# Mutating a nanobody against a DUF2312 protein

The target is a DUF2312 domain-containing protein from Hyphomicrobiales: MDKTTLLTLFTEARRRAEAGDLDIMAQYEIIRELEKQGLPSEKARAILARLIEAQDIDLAEMERLLDVMDQG

The starting binder is a nanobody (VHH): QVQLQESGGGLVQPGGSLRLSCAASGFTFSIPYMGWFRQAPGKEREFVAASLLSSGSTNYADSVKGRFTISTDNAKNTVYLQMNSLNSGDTAVYYCAAFVVGLGSGGGELLYLYWGQGTQVTVSS

The target site includes helical residues from A19 to L51 and a loop spanning G38 to S41. Numbering is sequential along each chain and follows no antibody scheme. All structures and outcomes here are computed, and none has been checked by experiment.

Each variant mutates the working design, meaning the best binder so far, and is compared with it.

## 1. Position 32

What does P to K at position 32, in CDR1, do?

Prediction: Predicted binding is reduced. The proline rests against target K43, whereas the lysine variant cannot be placed reliably. Repulsion between the two lysines is a plausible cause.

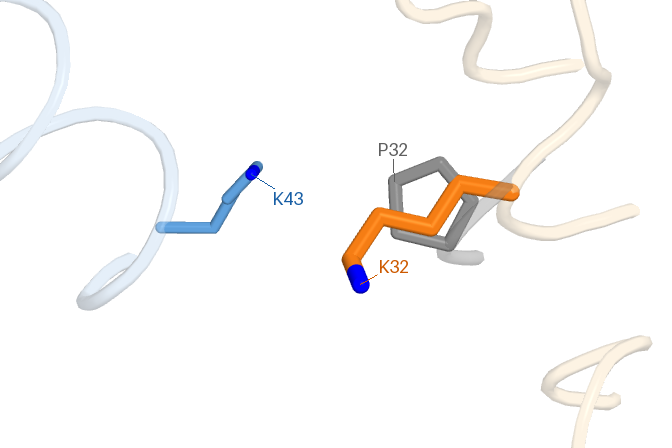
P to K at position 32 near target K43, with the old side chain gray, the new one orange and target residues blue. Dashes in these pictures mark polar contacts in a single prediction; only those that persist from model to model count as bonds in the text.

## 2. Position 104

How does G to K at position 104, in CDR3, fare?

Prediction: This variant is a poorer predicted binder. The glycine only grazes target D23. Although lysine offers the opposite charge, no dependable binding arrangement emerges, and the contacts do not say why.

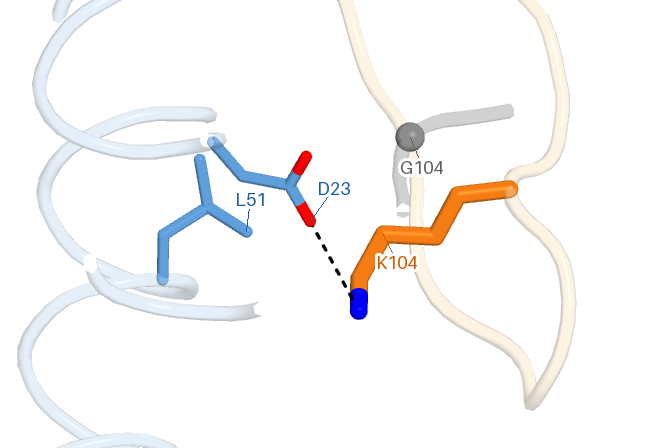
G to K at position 104, with target D23 and L51.

## 3. Position 99

What follows from F to M at position 99, in CDR3?

Prediction: Predicted binding is essentially unchanged. Phenylalanine lies against target I30 and L34, while methionine keeps only L34. Binder Y33 and N59 also lose hydrogen bonds to the target loop. The remaining hydrophobic contact may suffice, but the working design keeps F99.

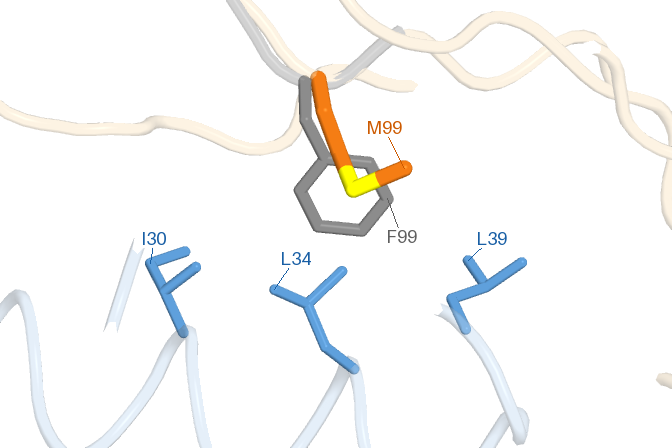
F to M at position 99, with target I30, L34 and L39.

## 4. Position 59

What is the effect of N to Y at position 59, in CDR2?

Prediction: The mutation is predicted to be helpful and is carried forward. Asparagine's hydrogen bond to the backbone of target G38 gives way to tyrosine packing against target L39 and P40. A broad ring probably suits this nonpolar loop surface better than a small amide.

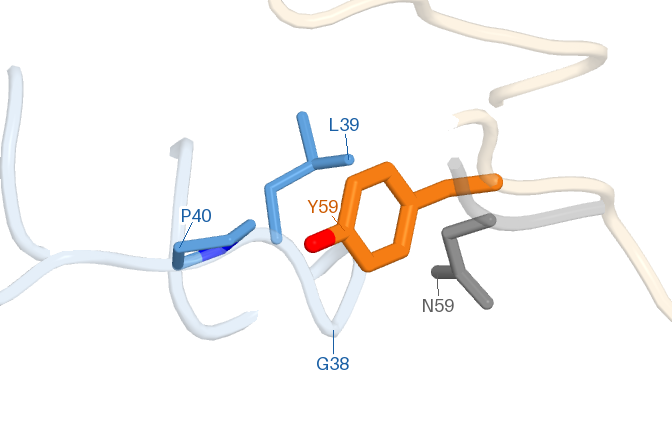
N to Y at position 59, with target G38, L39 and P40.

## 5. Position 104

What happens with G to Y at position 104?

Prediction: The result is a large predicted loss. Glycine sits at the edge of target D23, and with tyrosine the complex becomes uncertain. The rigid ring may be hard for CDR3 to accommodate.

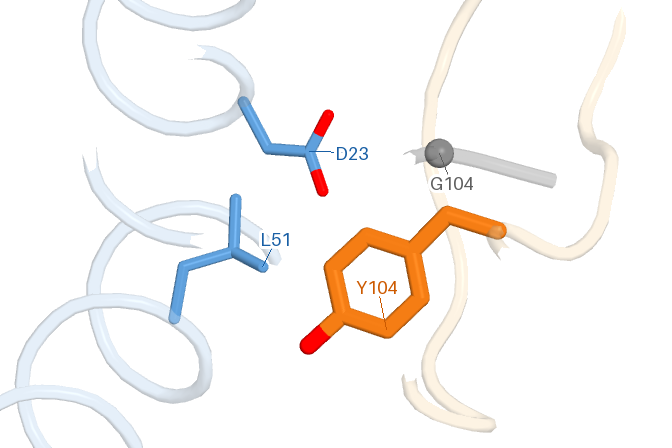
G to Y at position 104, with target D23 and L51.

## 6. Positions 111 and 113

How do L to P at position 111 and L to I at position 113 fare together in CDR3?

Prediction: The pair is predicted to be very harmful. Binder L111 contacts target I30 and A44 and makes a backbone hydrogen bond to target Q27, while binder L113 skims target I30 and E33. The variant finds no convincing fit. Proline, which lacks a backbone NH, may disrupt the loop, but neither mutation is tested alone.

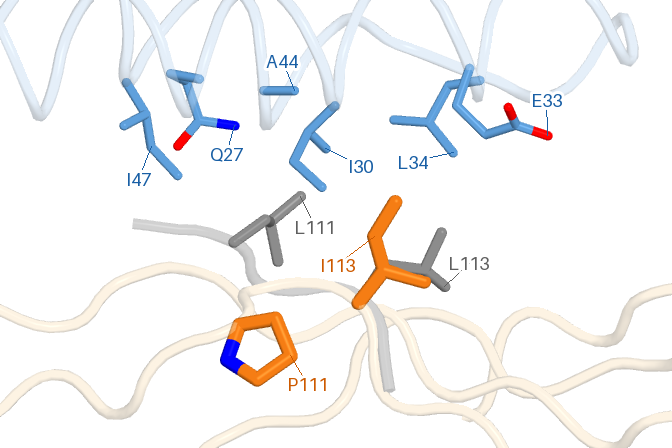
L to P at position 111 and L to I at position 113, laid onto the earlier design's pose, with target Q27, I30, E33 and A44.

## 7. Position 99

What does F to L at position 99 do?

Prediction: It is predicted to be harmless, though it is not adopted. Leucine preserves the contacts with target I30 and L34, suggesting that this patch needs no aromatic ring.

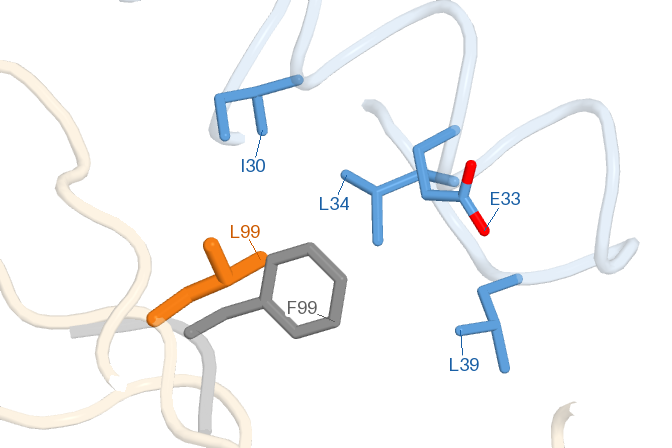
F to L at position 99, with target I30, E33 and L34.

## 8. Position 104

How does G to N at position 104 compare?

Prediction: Predicted binding stays about level, and glycine remains. Asparagine turns a marginal contact with target D23 into a hydrogen bond, and binder E109 gains a salt bridge to target R50. Binder S105 and G106 lose their backbone bonds to target D23, so the changes may cancel.

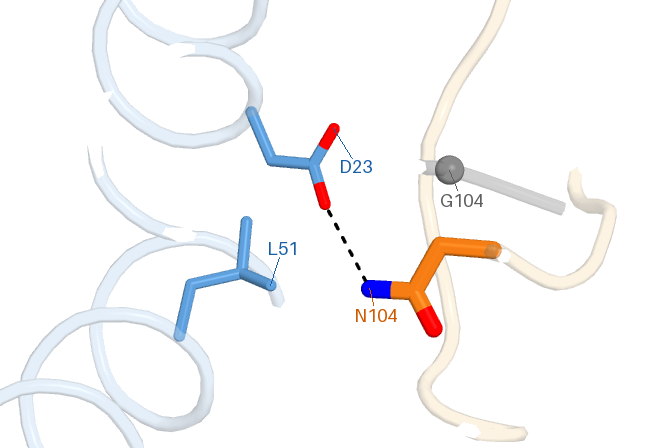
G to N at position 104, with target D23 and L51.

## 9. Position 110

What comes of L to F at position 110, in CDR3?

Prediction: The mutation is expected to reduce affinity. Leucine meets target D23 and L51, whereas phenylalanine meets target D23, A26 and Q27. The ring may suit these largely polar neighbors poorly, even though binder E109 gains contacts with target I47 and R50.

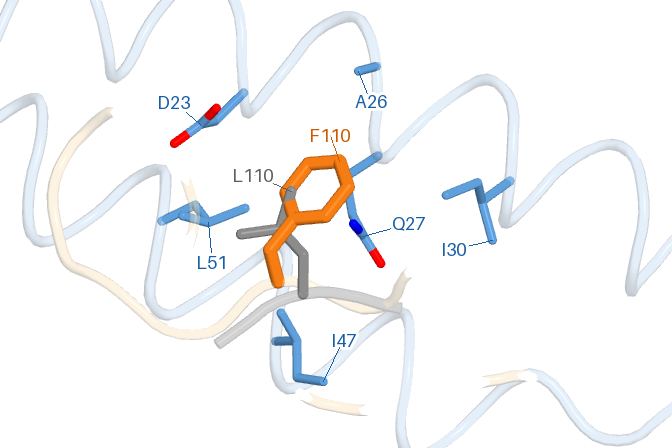
L to F at position 110, with target D23, A26, Q27 and L51.

## 10. Positions 105 and 110

What happens when S to A at position 105 accompanies L to R at position 110, both in CDR3?

Prediction: Predicted binding is improved, and both mutations join the working design. Alanine retains serine's contact with target A19 and backbone hydrogen bond to target D23. Arginine gives up target L51 but stays against D23. Its positive charge may help, although no salt bridge appears and neither mutation can be credited separately.

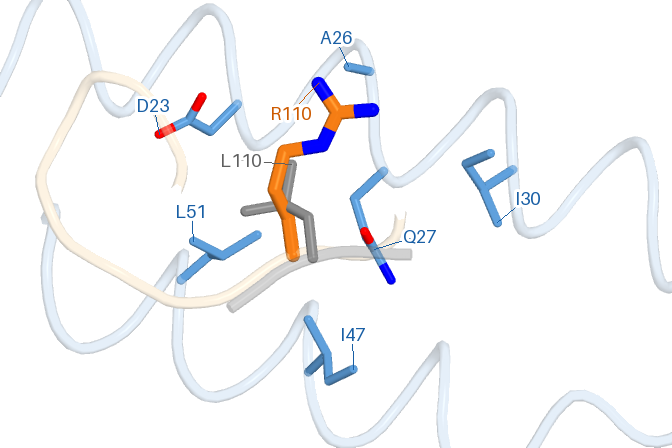
L to R at position 110, with target D23, Q27 and L51.

## 11. Positions 33 and 59

What is the effect of Y to F at position 33, in CDR1, plus Y to F at position 59?

Prediction: The pair is predicted to be neutral, and both tyrosines stay. Binder F33 still contacts target L34 and P40 but loses the hydrogen bond to the P40 backbone. Binder F59 still covers target L39 and P40. The rings seem to matter more than their hydroxyls.

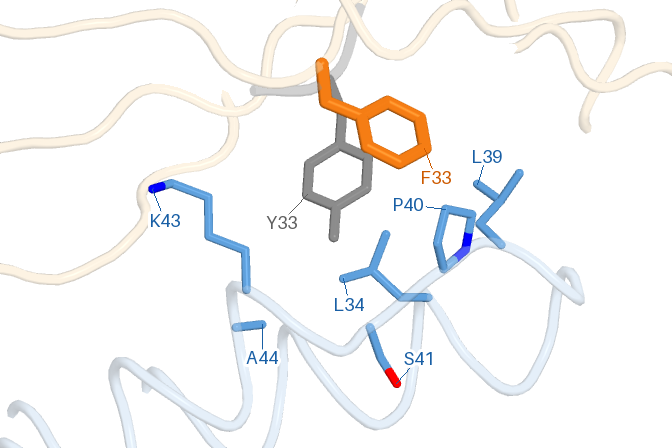
Y to F at position 33, with target L34, L39 and P40.

## 12. Position 32

How does P to Y at position 32 fare?

Prediction: This variant is a better predicted binder and becomes the working design. Tyrosine keeps proline's contact with target K43, reaches target L34 and hydrogen-bonds to the backbone of target P40. Its reach, without added charge, likely accounts for the gain.

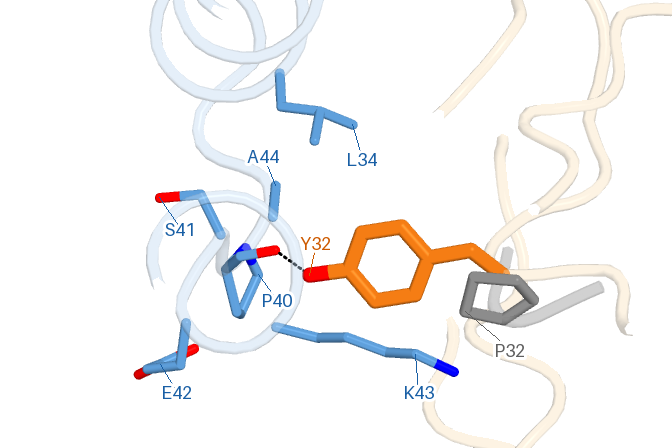
P to Y at position 32, with target L34, P40 and K43.

## 13. Position 104

What follows from G to R at position 104?

Prediction: Predicted binding is about the same, so glycine stays. Arginine extends beyond glycine to meet target L51, and both it and binder R110 form salt bridges with target D23. Binder A105 and G106 lose their backbone bonds to that aspartate, apparently an even trade.

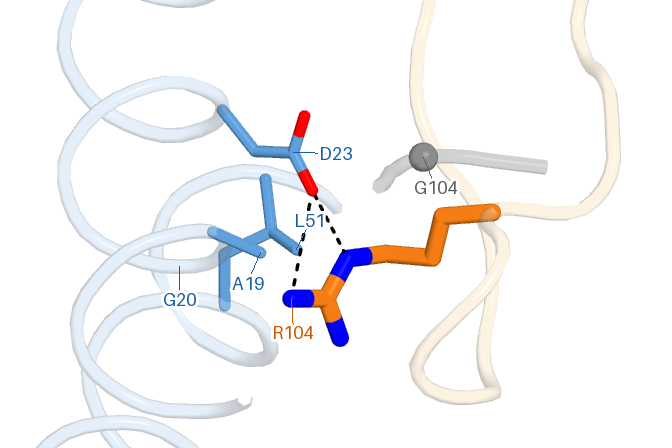
G to R at position 104, with target A19, D23 and L51.

## 14. Position 109

What does E to R at position 109, in CDR3, do?

Prediction: It is expected to reduce affinity sharply. Glutamate only brushes target I47 and L51, yet the arginine variant has no reliable placement. Target R50 pairs with binder E109 in variants 8 and 9, so reversing the charge may introduce repulsion.

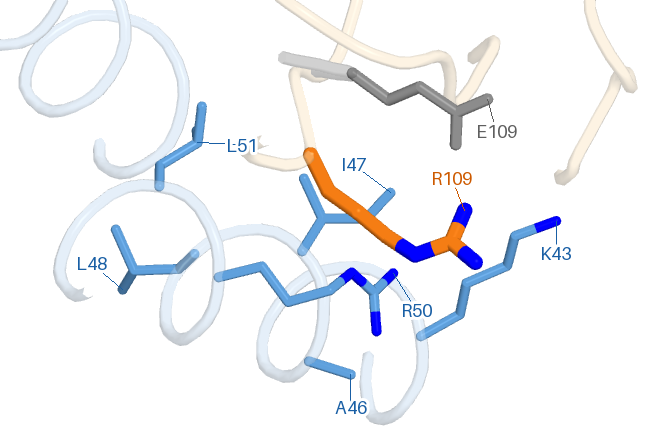
E to R at position 109, laid onto the earlier design's pose, with target I47, R50 and L51.

## 15. Positions 104 and 112

How do G to D at position 104 and Y to K at position 112 combine in CDR3?

Prediction: Predicted binding is greatly reduced. Unlike glycine, aspartate presses against target D23 and L51, bringing two negative charges together. Binder Y32 and G106 lose hydrogen bonds, while binder position 112 stays in faint contact with target I30. Repulsion is plausible, but the lysine may also contribute.

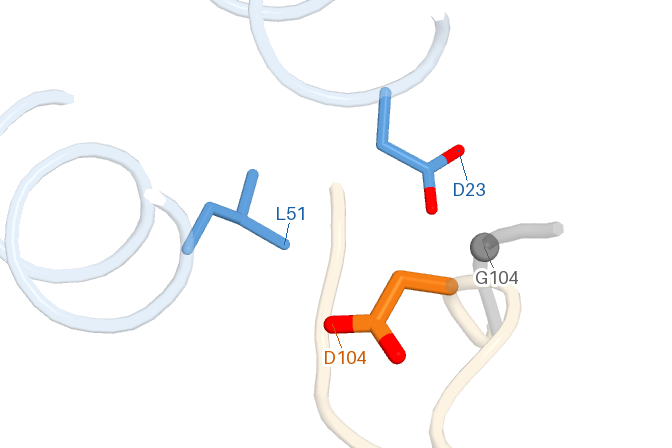
G to D at position 104, with target D23 and L51.

## 16. Position 113

What comes of L to F at position 113, in CDR3?

Prediction: The mutation is predicted to be harmful. Both side chains scarcely reach target I30, so the contacts leave the result unexplained.

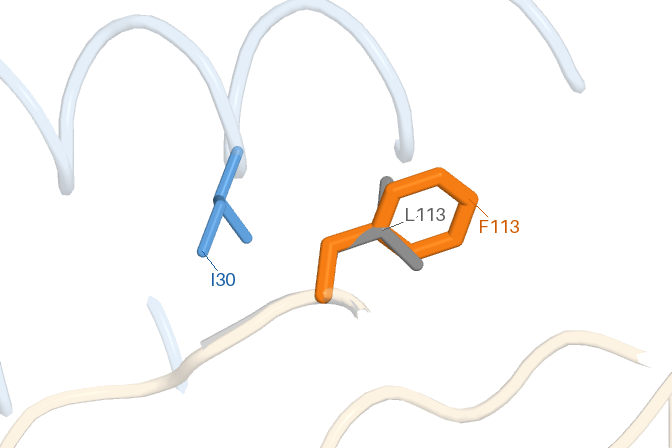
L to F at position 113, with target I30.

## 17. Position 111

How does L to V at position 111 compare?

Prediction: This is a predicted gain, and valine is kept. It retains the backbone hydrogen bond to target Q27 and packing against target Q27 and I30, but releases target A44 and I47. Binder Y32 now contacts target A44 and hydrogen-bonds to its backbone instead of P40's. The smaller side chain may make room for the tyrosine.

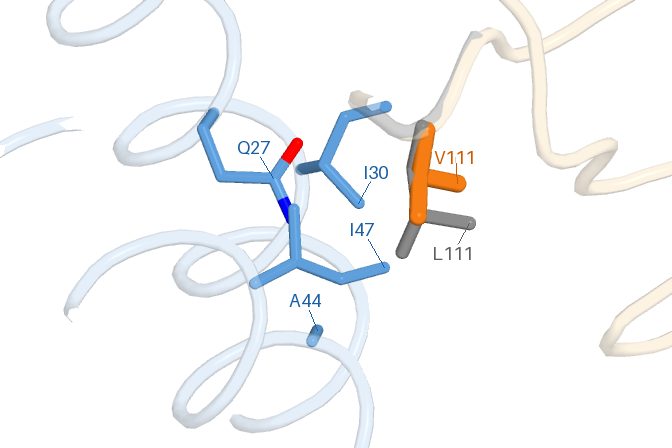
L to V at position 111, with target Q27, I30, A44 and I47.

## The final design

Variant 17 is the best overall, a far better predicted binder than the start, with a confidently modelled interface. Its new residues are Y32, Y59, A105, R110 and V111.

Final sequence: QVQLQESGGGLVQPGGSLRLSCAASGFTFSIYYMGWFRQAPGKEREFVAASLLSSGSTYYADSVKGRFTISTDNAKNTVYLQMNSLNSGDTAVYYCAAFVVGLGAGGGERVYLYWGQGTQVTVSS

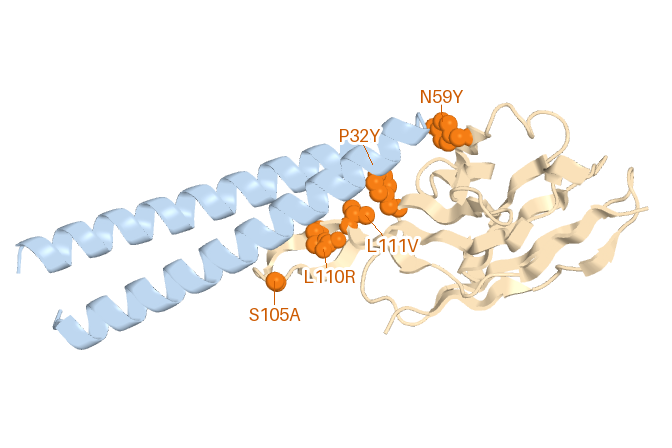
The final complex, with the target pale blue, the binder pale orange and side chains that differ from the start as orange spheres.

## What this target wants

The predictions favor aromatic rings at binder positions 32, 33 and 59, covering target L34, L39 and P40, with binder F47 and A50 also lining target L39. Binder position 99 suits a hydrophobic side chain, with F, L and M comparable. At binder position 111, compact valine is favored alongside Y32, preserving the backbone bond to target Q27.

Around target D23, the predictions favor binder A105 and R110 as a pair, with backbone hydrogen bonds from binder positions 105 and 106. Nothing tried at position 104 surpasses glycine, although N and R are tolerated.

In the binder, the predictions argue against K at 32, K or Y at 104, R at 109, and F at 110 or 113. They also disfavor P111 combined with I113, and D104 combined with K112.